Nanobody edits against a Hymenochaetaceae GST N-terminal domain-containing protein

The starting design is a nanobody that sets all three CDR loops against its target, a GST N-terminal domain-containing protein from Hymenochaetaceae. Every structure here is predicted, and every binding outcome is inferred from those predictions, not measured.

Target: MITLYDIPSQLPDKVWSPNTFKSRISLNYKGIPYKTEWVEYPDIESTLKQIGGAPTGKWSDGRDYYSLPAIHDSATGKVIADSAGIAAYLDETYPDKPVLYPPSSKAATAVLDHVVGANFSVPIRPINLPAAHKILNPPSQVYFRTTREKMFGKKLEDFAPPGPARDAVWKTVKEGLDRLAGFYERNGEDKLYYFGDTFSFADTIVIGYLLWTKIVLGADSDEWKKVASWNEGRWEKLIESTKHLQTVN

Starting nanobody: QVQLVESGGGSVQAGGSLRLSCAASGYTAGIYAAAWFRQAPGKGDERVAVIDSYLNVRNYADSVKGRFTISQDNAKNTVYLQMNSLKPEDTALYYCASMDYSSFGDYYKNWGQGTQVTVSS

Here is the predicted structure of the unmutated complex.
């Protein structure tokens, strides 16, 4: 039995986090049974330490940083943090299931991760981080504000306030998603996946950040509707066509 | 893996200046945010400066504000700390940390080992 550790929101289905979506979609794609353990931000470190999880980085004051996603596989006793490491573990441990990393694809997937970071997920932080804060449960709202304002030295409300500052962020994000769409078009107009017709872990990266944006802004928001219309609807088509992989167990 | 290497440390008299560099060596996924930390003898770590290009942030600890300036050269994947009007209290091991575009997160992924700064009276 696999347990996926995820961070809940106030929303009915709770899911919102882009990084944990990568692992959720990976588990759904391989058809591996799992259950979700919901962990509020202040409890992540203690939860991971209790199950034997390793830190994934460091805070601004040098303390070990523990993050989700993480999985515990009771059949093997393994605890893995980091979505790429989880995907590799699932392919190695469950090789009879659909592969997340096609042969010789890990380097190409790392390149996509960088390109998505530089063109989308990092540039949109001034918009998405304050929006994510608003949908978290109260203990995670306090934790998220405290840690992120300390980390970045700026109030959440000042990241991308309405007006010229926010417009500039949207211009950068649109240009980045236009560049990303241009790379995908090398596969042919109707190919939605990074590897053309073959779904892989690479696609979970893009889908994860698209879902993040849709969820924290709201599916009916004017800002999400603009994103959904960009690049002839490519990004909306991608997340709608993979909805069966986005289920919560 | 990205490795960060600090340089520019050394000994200087009070009132002097030093410029520290933090360069990524080996494979790099790019740097968009970085910080300088210091560890003085018998004290915990202190973040003295932070830069984030997408949040338009350049912030400093109160102890160094007005004296230190953080900057970045994206073409060289290098972060700098210009330290002016140095005081004996600035004596510490100075090290840098960075975030990169891969494996997005709200944490420093890469860390340097540090360069010693010694400020004599």
């Amino acid at each position: 039995m696999i347990t996926l550790y995820d961070i809940p929101s106030q929303l009915p289905d709770k899911v919102w986090s882009p990084n944990t979506f990568k692992s959720r979609i990976s588990l759904n794609y391989k058809g591996i049974p799992y259950k979700t353990e919901w962990v509020e931000y202040p409890d992540i470190e203690s939860t991971l330490k209790q199950i034997g999880g390793a830190p994934t980085g460091k805070w601004s004051d040098g303390r070990d940083y523990y993050s989700l996603p993480a999985i515990h596989d009771s059949a093997t006793g393994k605890v893995i943090a980091d979505s790429a490491g989880i995907a590799a573990y699932l392919d190695e441990t469950y090789p009879d299931k659909p592969v997340l990393y096609p042969p010789s694809s890990k380097a190409a997937t790392a390149v996509l991760d960088h390109v998505v970071g530089a063109n989308f997920s990092v540039p949109i932080r001034p918009i998405n981080l304050p929006a994510a804060h608003k949908i978290l449960n109260p203990p995670s709202q306090v934790y998220f504000r405290t840690t992120r304002e300390k980390m970045f030295g700026k109030k959440l409300e000042d990241f991308a306030p309405p007006g010229p500052a926010r417009d500039a962020v949207w211009k950068t994000v649109k240009e980045g998603l236009d560049r990303l769409a241009g790379f995908y078009e090398r596969n042919g107009e109707d190919k939605l996946y990074y590897f053309g017709d073959t779904f892989s872990f690479a696609d979970t990266i893009v889908i994860g950040y698209l879902l993040w944006t849709k969820i924290v802004l709201g599916a009916d928001s004017d800002e999400w509707k603009k994103v959904a219309s960009w690049n002839e609807g490519r990004w909306e088509k991608l997340i709608e066509s993979t909805k069966h992989l986005q289920t919560v167990n | 893996q990205v490795q960060l290497v600090e340089s520019g440390g050394g000994s200087v008299q009070a009132g002097g200046s030093l410029r520290l560099s933090c360069a990524a060596s080996g494979y790099t996924a790019g740097i968009y945010a970085a910080a300088w930390f210091r560890q003085a003898p018998g004290k915990g770590d202190e973040r003295v400066a932070v830069i984030d290009s997408y949040l338009n942030v350049r912030n400093y600890a109160d102890s160094v504000k007005g004296r230190f300036t953080i900057s970045q050269d994206n073409a060289k994947n290098t972060v700098y700390l210009q330290m002016n009007s140095l005081k004996p209290e600035d004596t510490a091991l100075y090290y840098c940390a960075s975030m990169d575009y891969s494996s997005f997160g709200d944490y420093y992924k890469n860390w340097g080992q540090g360069t010693q700064v010694t400020v004599s009276s």

Numbering runs sequentially along each chain, not by an antibody scheme. The binder's CDR1 lies beside target H114, V122 and R125. CDR2 covers target V122, P123, P126, F152 and F159, with binder D52 forming a salt bridge to target R125. CDR3 reaches target N19, Y65, R148, M151 and W212, while the framework touches target S60, K150 and M151. Each candidate carries edits to the best binder so far, called the reference.

1. Versus the reference, V57D+N59Y+S102H is predicted to bind far worse. The model cannot place it reliably, so its contacts are unknown. In the reference's CDR2, V57 rests on target K154 and N59 hydrogen-bonds to the backbone of target G153, while S102 in CDR3 only grazes the target. A bulky tyrosine may fit poorly against that target loop, but any of the edits could be responsible.

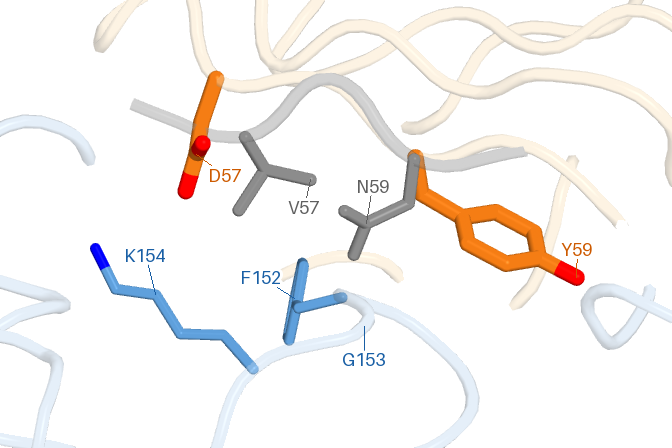
N59Y and V57D, laid onto the earlier pose near target F152, G153 and K154, with old side chains gray, new ones orange and target residues blue. Only one of the repeated predictions is pictured each time, with dashes for its possible hydrogen bonds; only those that persist from model to model count as bonds in the text.

2. Relative to the reference, S102D+F104S+Y107F seems, in the prediction, to strongly disfavor complex formation. S104 keeps the backbone hydrogen bond to target N19 but gives up the ring's packing on target R125, Y209 and W212. F107 retains target Y65 and loses G57, D102 remains peripheral, and the binder's D52 salt bridge disappears. Serine may be too small and polar for the aromatic surroundings of position 104.

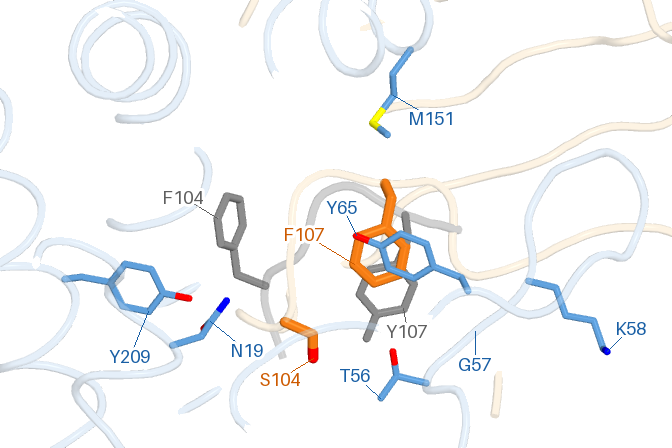
Y107F and F104S, with target N19, G57, Y65 and Y209 among the residues drawn.

3. With D52N+Y54L+Y101F, predicted target binding is greatly diminished. Neutral N52 loses the salt bridge to target R125 and merely brushes target F152. L54 still covers target V122 and P123 and adds P126, whereas F101 keeps target A118 and V122 but leaves H114 and G117. Charge and aromatic packing change together, so their costs cannot be separated.

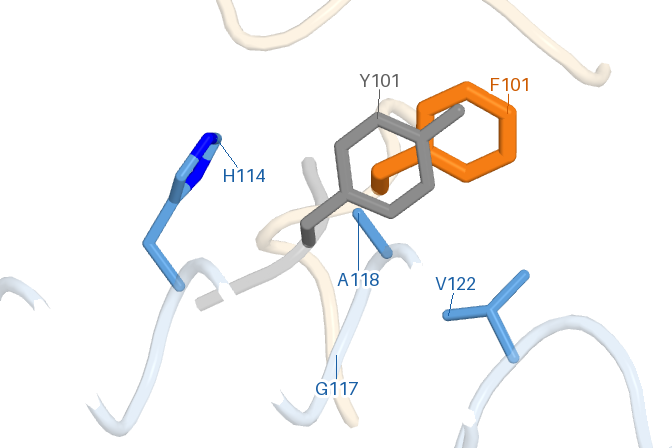
Y101F beside target H114, G117, A118 and V122.

4. For A29N+L55D+D106W, the computed call is binding much weakened relative to the reference. No dependable pose emerges. The reference's L55 sits among target P126, F152 and F159, a nonpolar patch that should be unwelcoming to a carboxylate. Tryptophan cannot reproduce D106's salt bridge to target R148, and asparagine adds bulk where A29's backbone bonds to target H114.

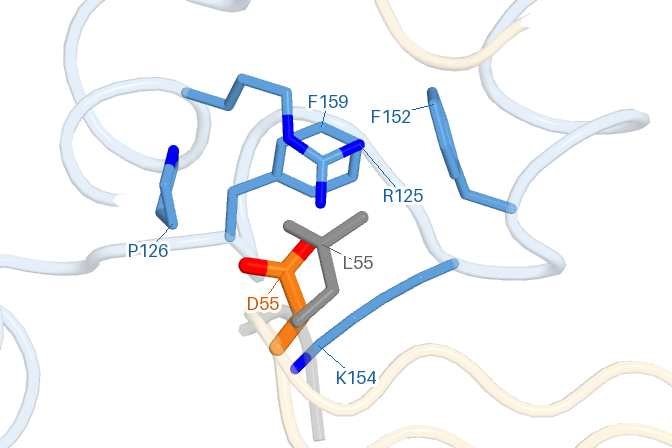
L55D, laid onto the earlier pose near target P126, F152, K154 and F159.

5. Versus the reference, F104Y+D106W is expected to bind far worse. Its placement is uncertain. Both edits enlarge CDR3 side chains: one adds a hydroxyl to the ring lying against target Y209 and W212, and the other removes the acid paired with target R148. Crowding, the lost charge or both could explain the result.

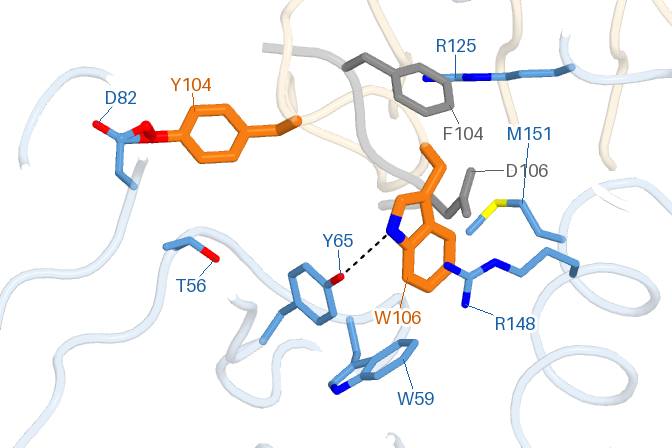
D106W and F104Y, with target W59, Y65, R125 and R148 among the residues drawn.

6. Relative to the reference, A29Y+N59Y+Y108T is modelled as strongly disfavoring the complex. The prediction settles on no clear arrangement. Large rings replace the small residues that bond to target H114 and G153, while threonine offers less surface than Y108 to cover target M151. N59Y recurs from candidate 1, which casts suspicion on it without isolating it.

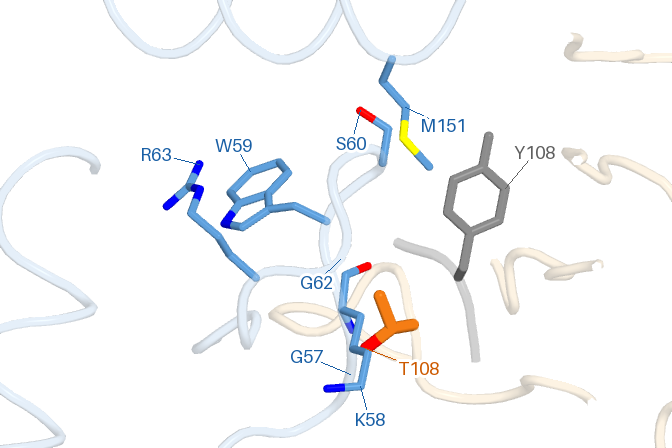
Y108T, laid onto the earlier pose near target K58, W59, S60 and M151.

7. With Y54S+Y101M, modelled target binding is sharply diminished. S54 gains a hydrogen bond to target R125 but abandons the packing on target V122 and P123. M101 retains target G117 and V122 and loses H114 and A118. Binder N59 also loses its bond to target G153. A new polar contact may be poor compensation for uncovering a nonpolar helix surface.

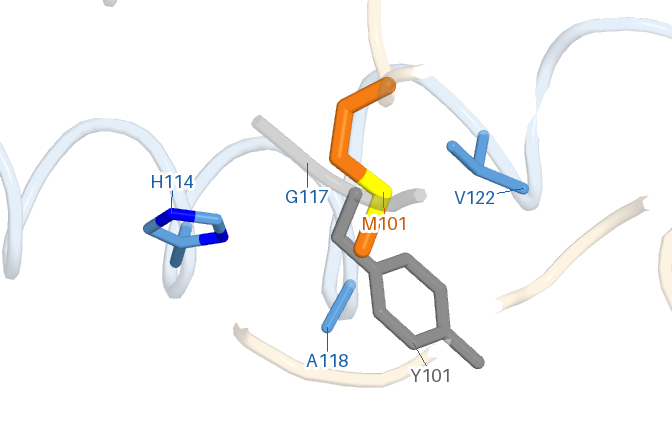
Y101M beside target H114, G117, A118 and V122.

8. For Y32A+N59A+F104Y, the predicted call is binding much weakened. There is no trustworthy complex to inspect. The alanines remove the CDR1 ring that lies on target V122 and R125 and the CDR2 amide that bonds to target G153. Tyrosine again adds a polar group near target W212, so all three loops are disturbed together.

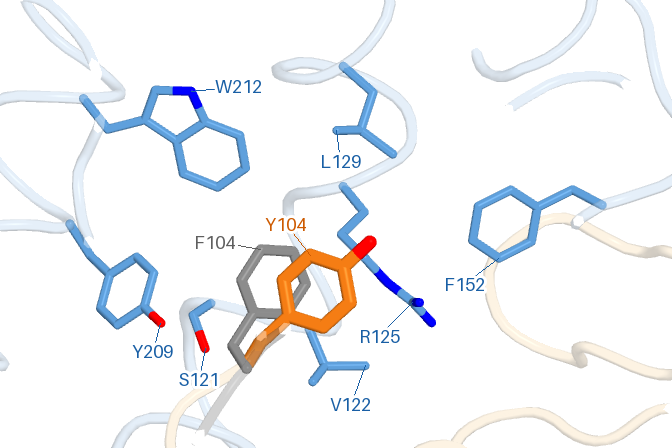
F104Y, with target V122, R125, Y209 and W212 among the residues drawn.

9. Versus the reference, A29N+L55Q+D106V is predicted to bind far worse. Its position on the target is unresolved. The edited sites are those of candidate 4, with milder replacements at 55 and 106. Glutamine is still polar for the patch around target F152 and F159, however, and valine cannot pair with target R148, so the same chemical objections may apply.

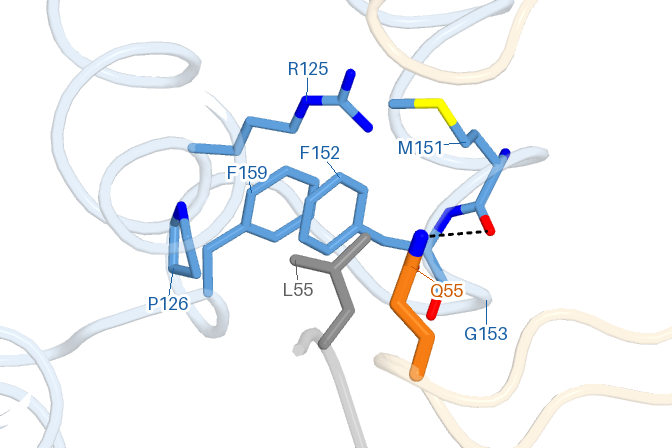
L55Q, with target P126, F152 and F159 among the residues drawn.

10. Relative to the reference, T28L+D106E is predicted to leave complex formation essentially unaffected. Where T28 has no persistent contact, L28 packs on target V111 and H114 and bonds to H114 through its backbone. The longer E106 preserves the salt bridge to target R148 and adds a hydrogen bond to target Y65. The added contacts bring no evident gain, and the starting design remains the reference.

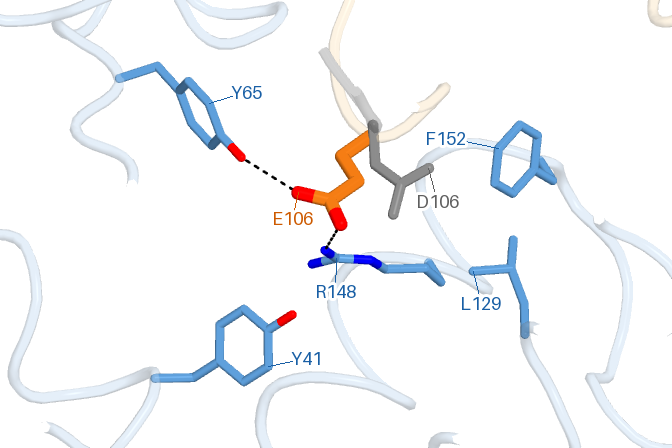
D106E, with target Y41, Y65 and R148 among the residues drawn.

11. With A29Y+V50L+L55Y, computed target binding is greatly diminished. The model finds no convincing pose. Every edit adds volume: beside target H114, at V50's glancing contact with target M151, and in L55's seat among target P126, F152 and F159. These sites may leave little room for growth, though none is tested alone.

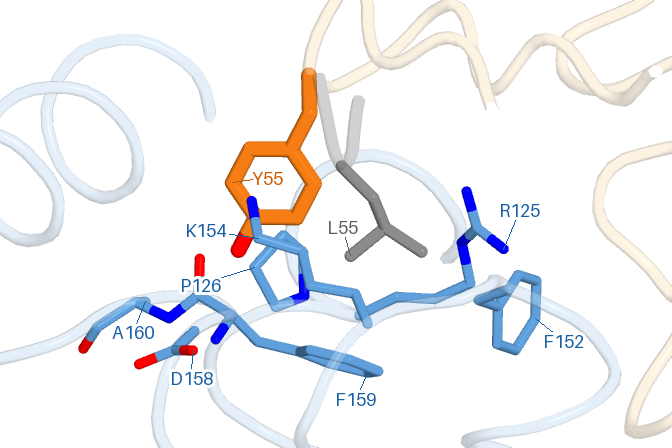
L55Y, laid onto the earlier pose near target P126, F152, K154 and F159.

12. For L55W+F104W, the modelled call is binding much weakened. The new contacts cannot be read with confidence. Tryptophan keeps both positions hydrophobic, one facing target F152 and F159 and the other target Y209 and W212. The likely lesson is that at least one site selects for size and shape as well.

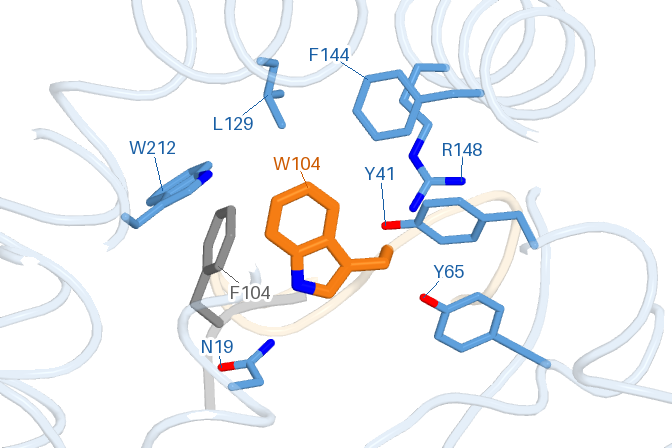
F104W, laid onto the earlier pose near target N19, Y65, R148 and W212.

13. Versus the reference, G30S+Y32W+Y101T is expected to bind about equally well. S30 only skims target H114, and W32 preserves the aromatic packing on target V122 and R125. T101 gives up packing on target H114, A118 and V122, keeps G117, and gains a backbone hydrogen bond to R125. A ring at 101 therefore looks dispensable in this combination. The reference stays unchanged.

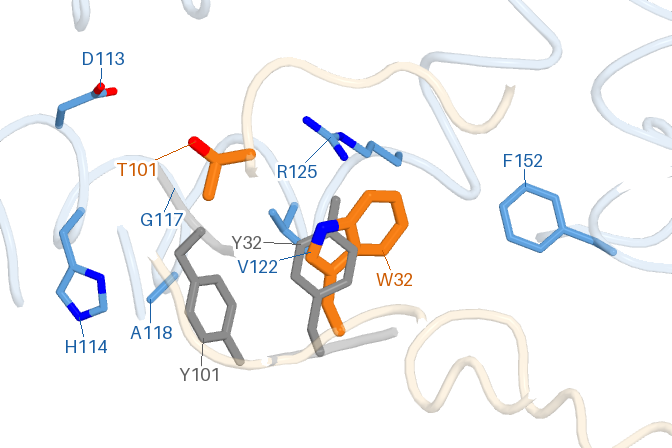
Y101T and Y32W, with target H114, G117, V122 and R125 among the residues drawn.

14. Relative to the reference, F104L+D106E seems, by prediction, to favor complex formation. L104 keeps target W212 but trades R125 and Y209 for W16 and P18, and its backbone bond moves from target N19 to R148. E106 retains the R148 salt bridge and both packs on and hydrogen-bonds to target Y65. Binder D52 loses its salt bridge and packs on target F152. Since D106E brings no gain in candidate 10, a better fit of the compact leucine is a plausible cause, though the edits may cooperate. Both are carried forward as the new reference.

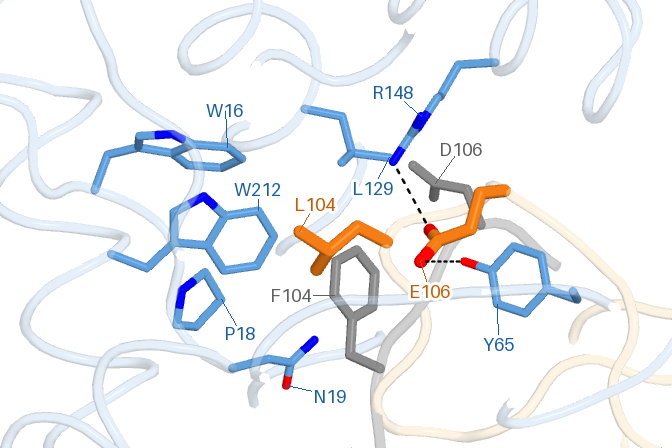
F104L and D106E near target W16, P18, Y65, R148 and W212, with the old binder laid onto the new pose.

15. With R58Q+Y101P+Y108F, predicted target binding is enhanced. Position 58 makes no lasting contact before or after. P101 retains target G117 and V122, losing the tyrosine's packing on H114 and A118 and its backbone bonds to S121 and R125. F108 still covers target M151, and binder V50 now packs on target M151 and F152, although binder R47 loses its backbone partners. Proline may steady CDR3, but the contacts alone do not explain the gain. All three edits join the reference.

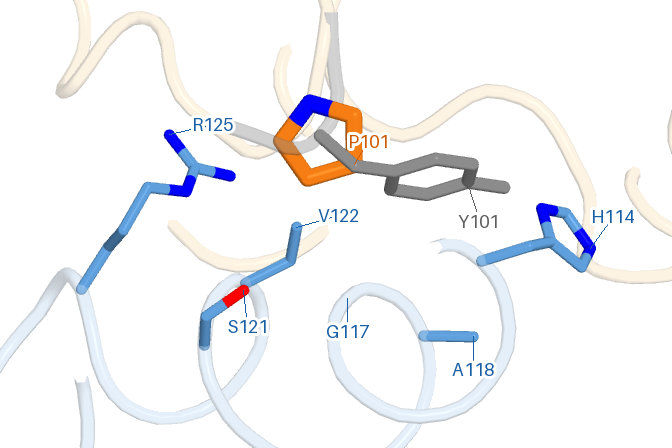
Y101P beside target H114, G117, A118, S121, V122 and R125.

16. For Y54L+L104Y, the computed call is binding much weakened relative to the new reference. L54 keeps target V122 but shifts from P123 to P126. Y104 leaves the pocket of target W16, P18 and W212 for V122, R125 and F152, suggesting that the larger ring does not fit there. Both substitutions also occur in earlier poor candidates, so neither takes sole blame.

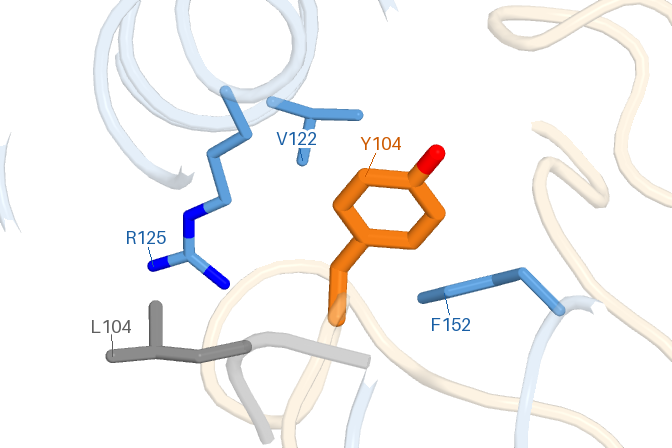
L104Y near target V122, R125 and F152, with the old binder laid onto the new pose.

17. Versus the reference, Y32F+Y107W is predicted to bind worse. F32 keeps target V122 and exchanges A118 for R125. W107 retains target G57 and Y65 but loses packing on K58 and W59, along with the tyrosine's hydrogen bond to the K58 backbone. Binder E106 also moves from target Y143 to Y65. Tyrosine's ring and hydroxyl may suit this target strand better, though the CDR1 edit could contribute.

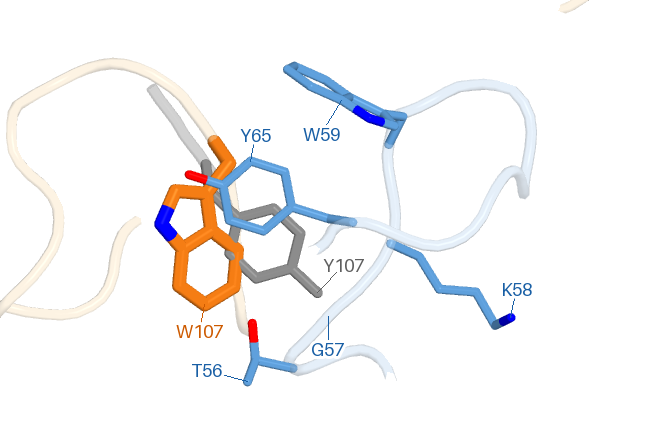
Y107W beside target T56, G57, K58, W59 and Y65.

The best design is candidate 15, carrying R58Q+Y101P+F104L+D106E+Y108F. It is predicted to bind far better than the start, with a confidently modelled interface.

Final nanobody: QVQLVESGGGSVQAGGSLRLSCAASGYTAGIYAAAWFRQAPGKGDERVAVIDSYLNVQNYADSVKGRFTISQDNAKNTVYLQMNSLKPEDTALYYCASMDPSSLGEYFKNWGQGTQVTVSS

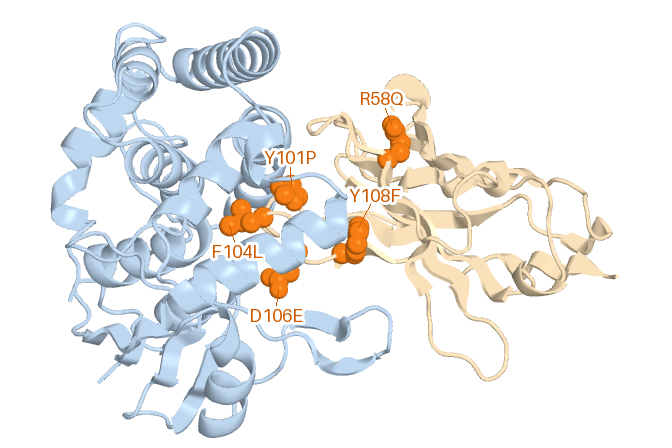
The final complex, with the target pale blue, the binder pale orange and side chains that differ from the start shown as orange spheres.

What this target wants must be inferred from combined edits. In CDR3, the predictions favor leucine at 104 against target W16, P18 and W212, and an acid at 106 paired with target R148, here a glutamate that also bonds to target Y143. They favor tyrosine at 107 along target G57 to W59, and accept an aromatic ring at 108 over target M151. Position 101 can be compact, with proline resting on target G117 and V122.

In CDR2, the predictions favor keeping L55 among target P126, F152 and F159, Y54 over target V122 and P123, and N59 bonding to the target backbone around K150 to G153. Binder D52 pairs with target R125 in the final model, though candidate 14 improves without that bridge. In CDR1, they favor a small residue at 29 beside target H114 and a ring at 32 on target V122.

The choices to avoid, each seen only in candidates predicted to bind worse, are polar or bulky replacements at 55, serine, tyrosine or tryptophan at 104, loss of the acid at 106, loss of the ring at 54, and larger residues at 29 or 59. Overall, the predictions favor hydrophobic side chains sized to their pockets, flanked by well-placed polar partners, over added bulk.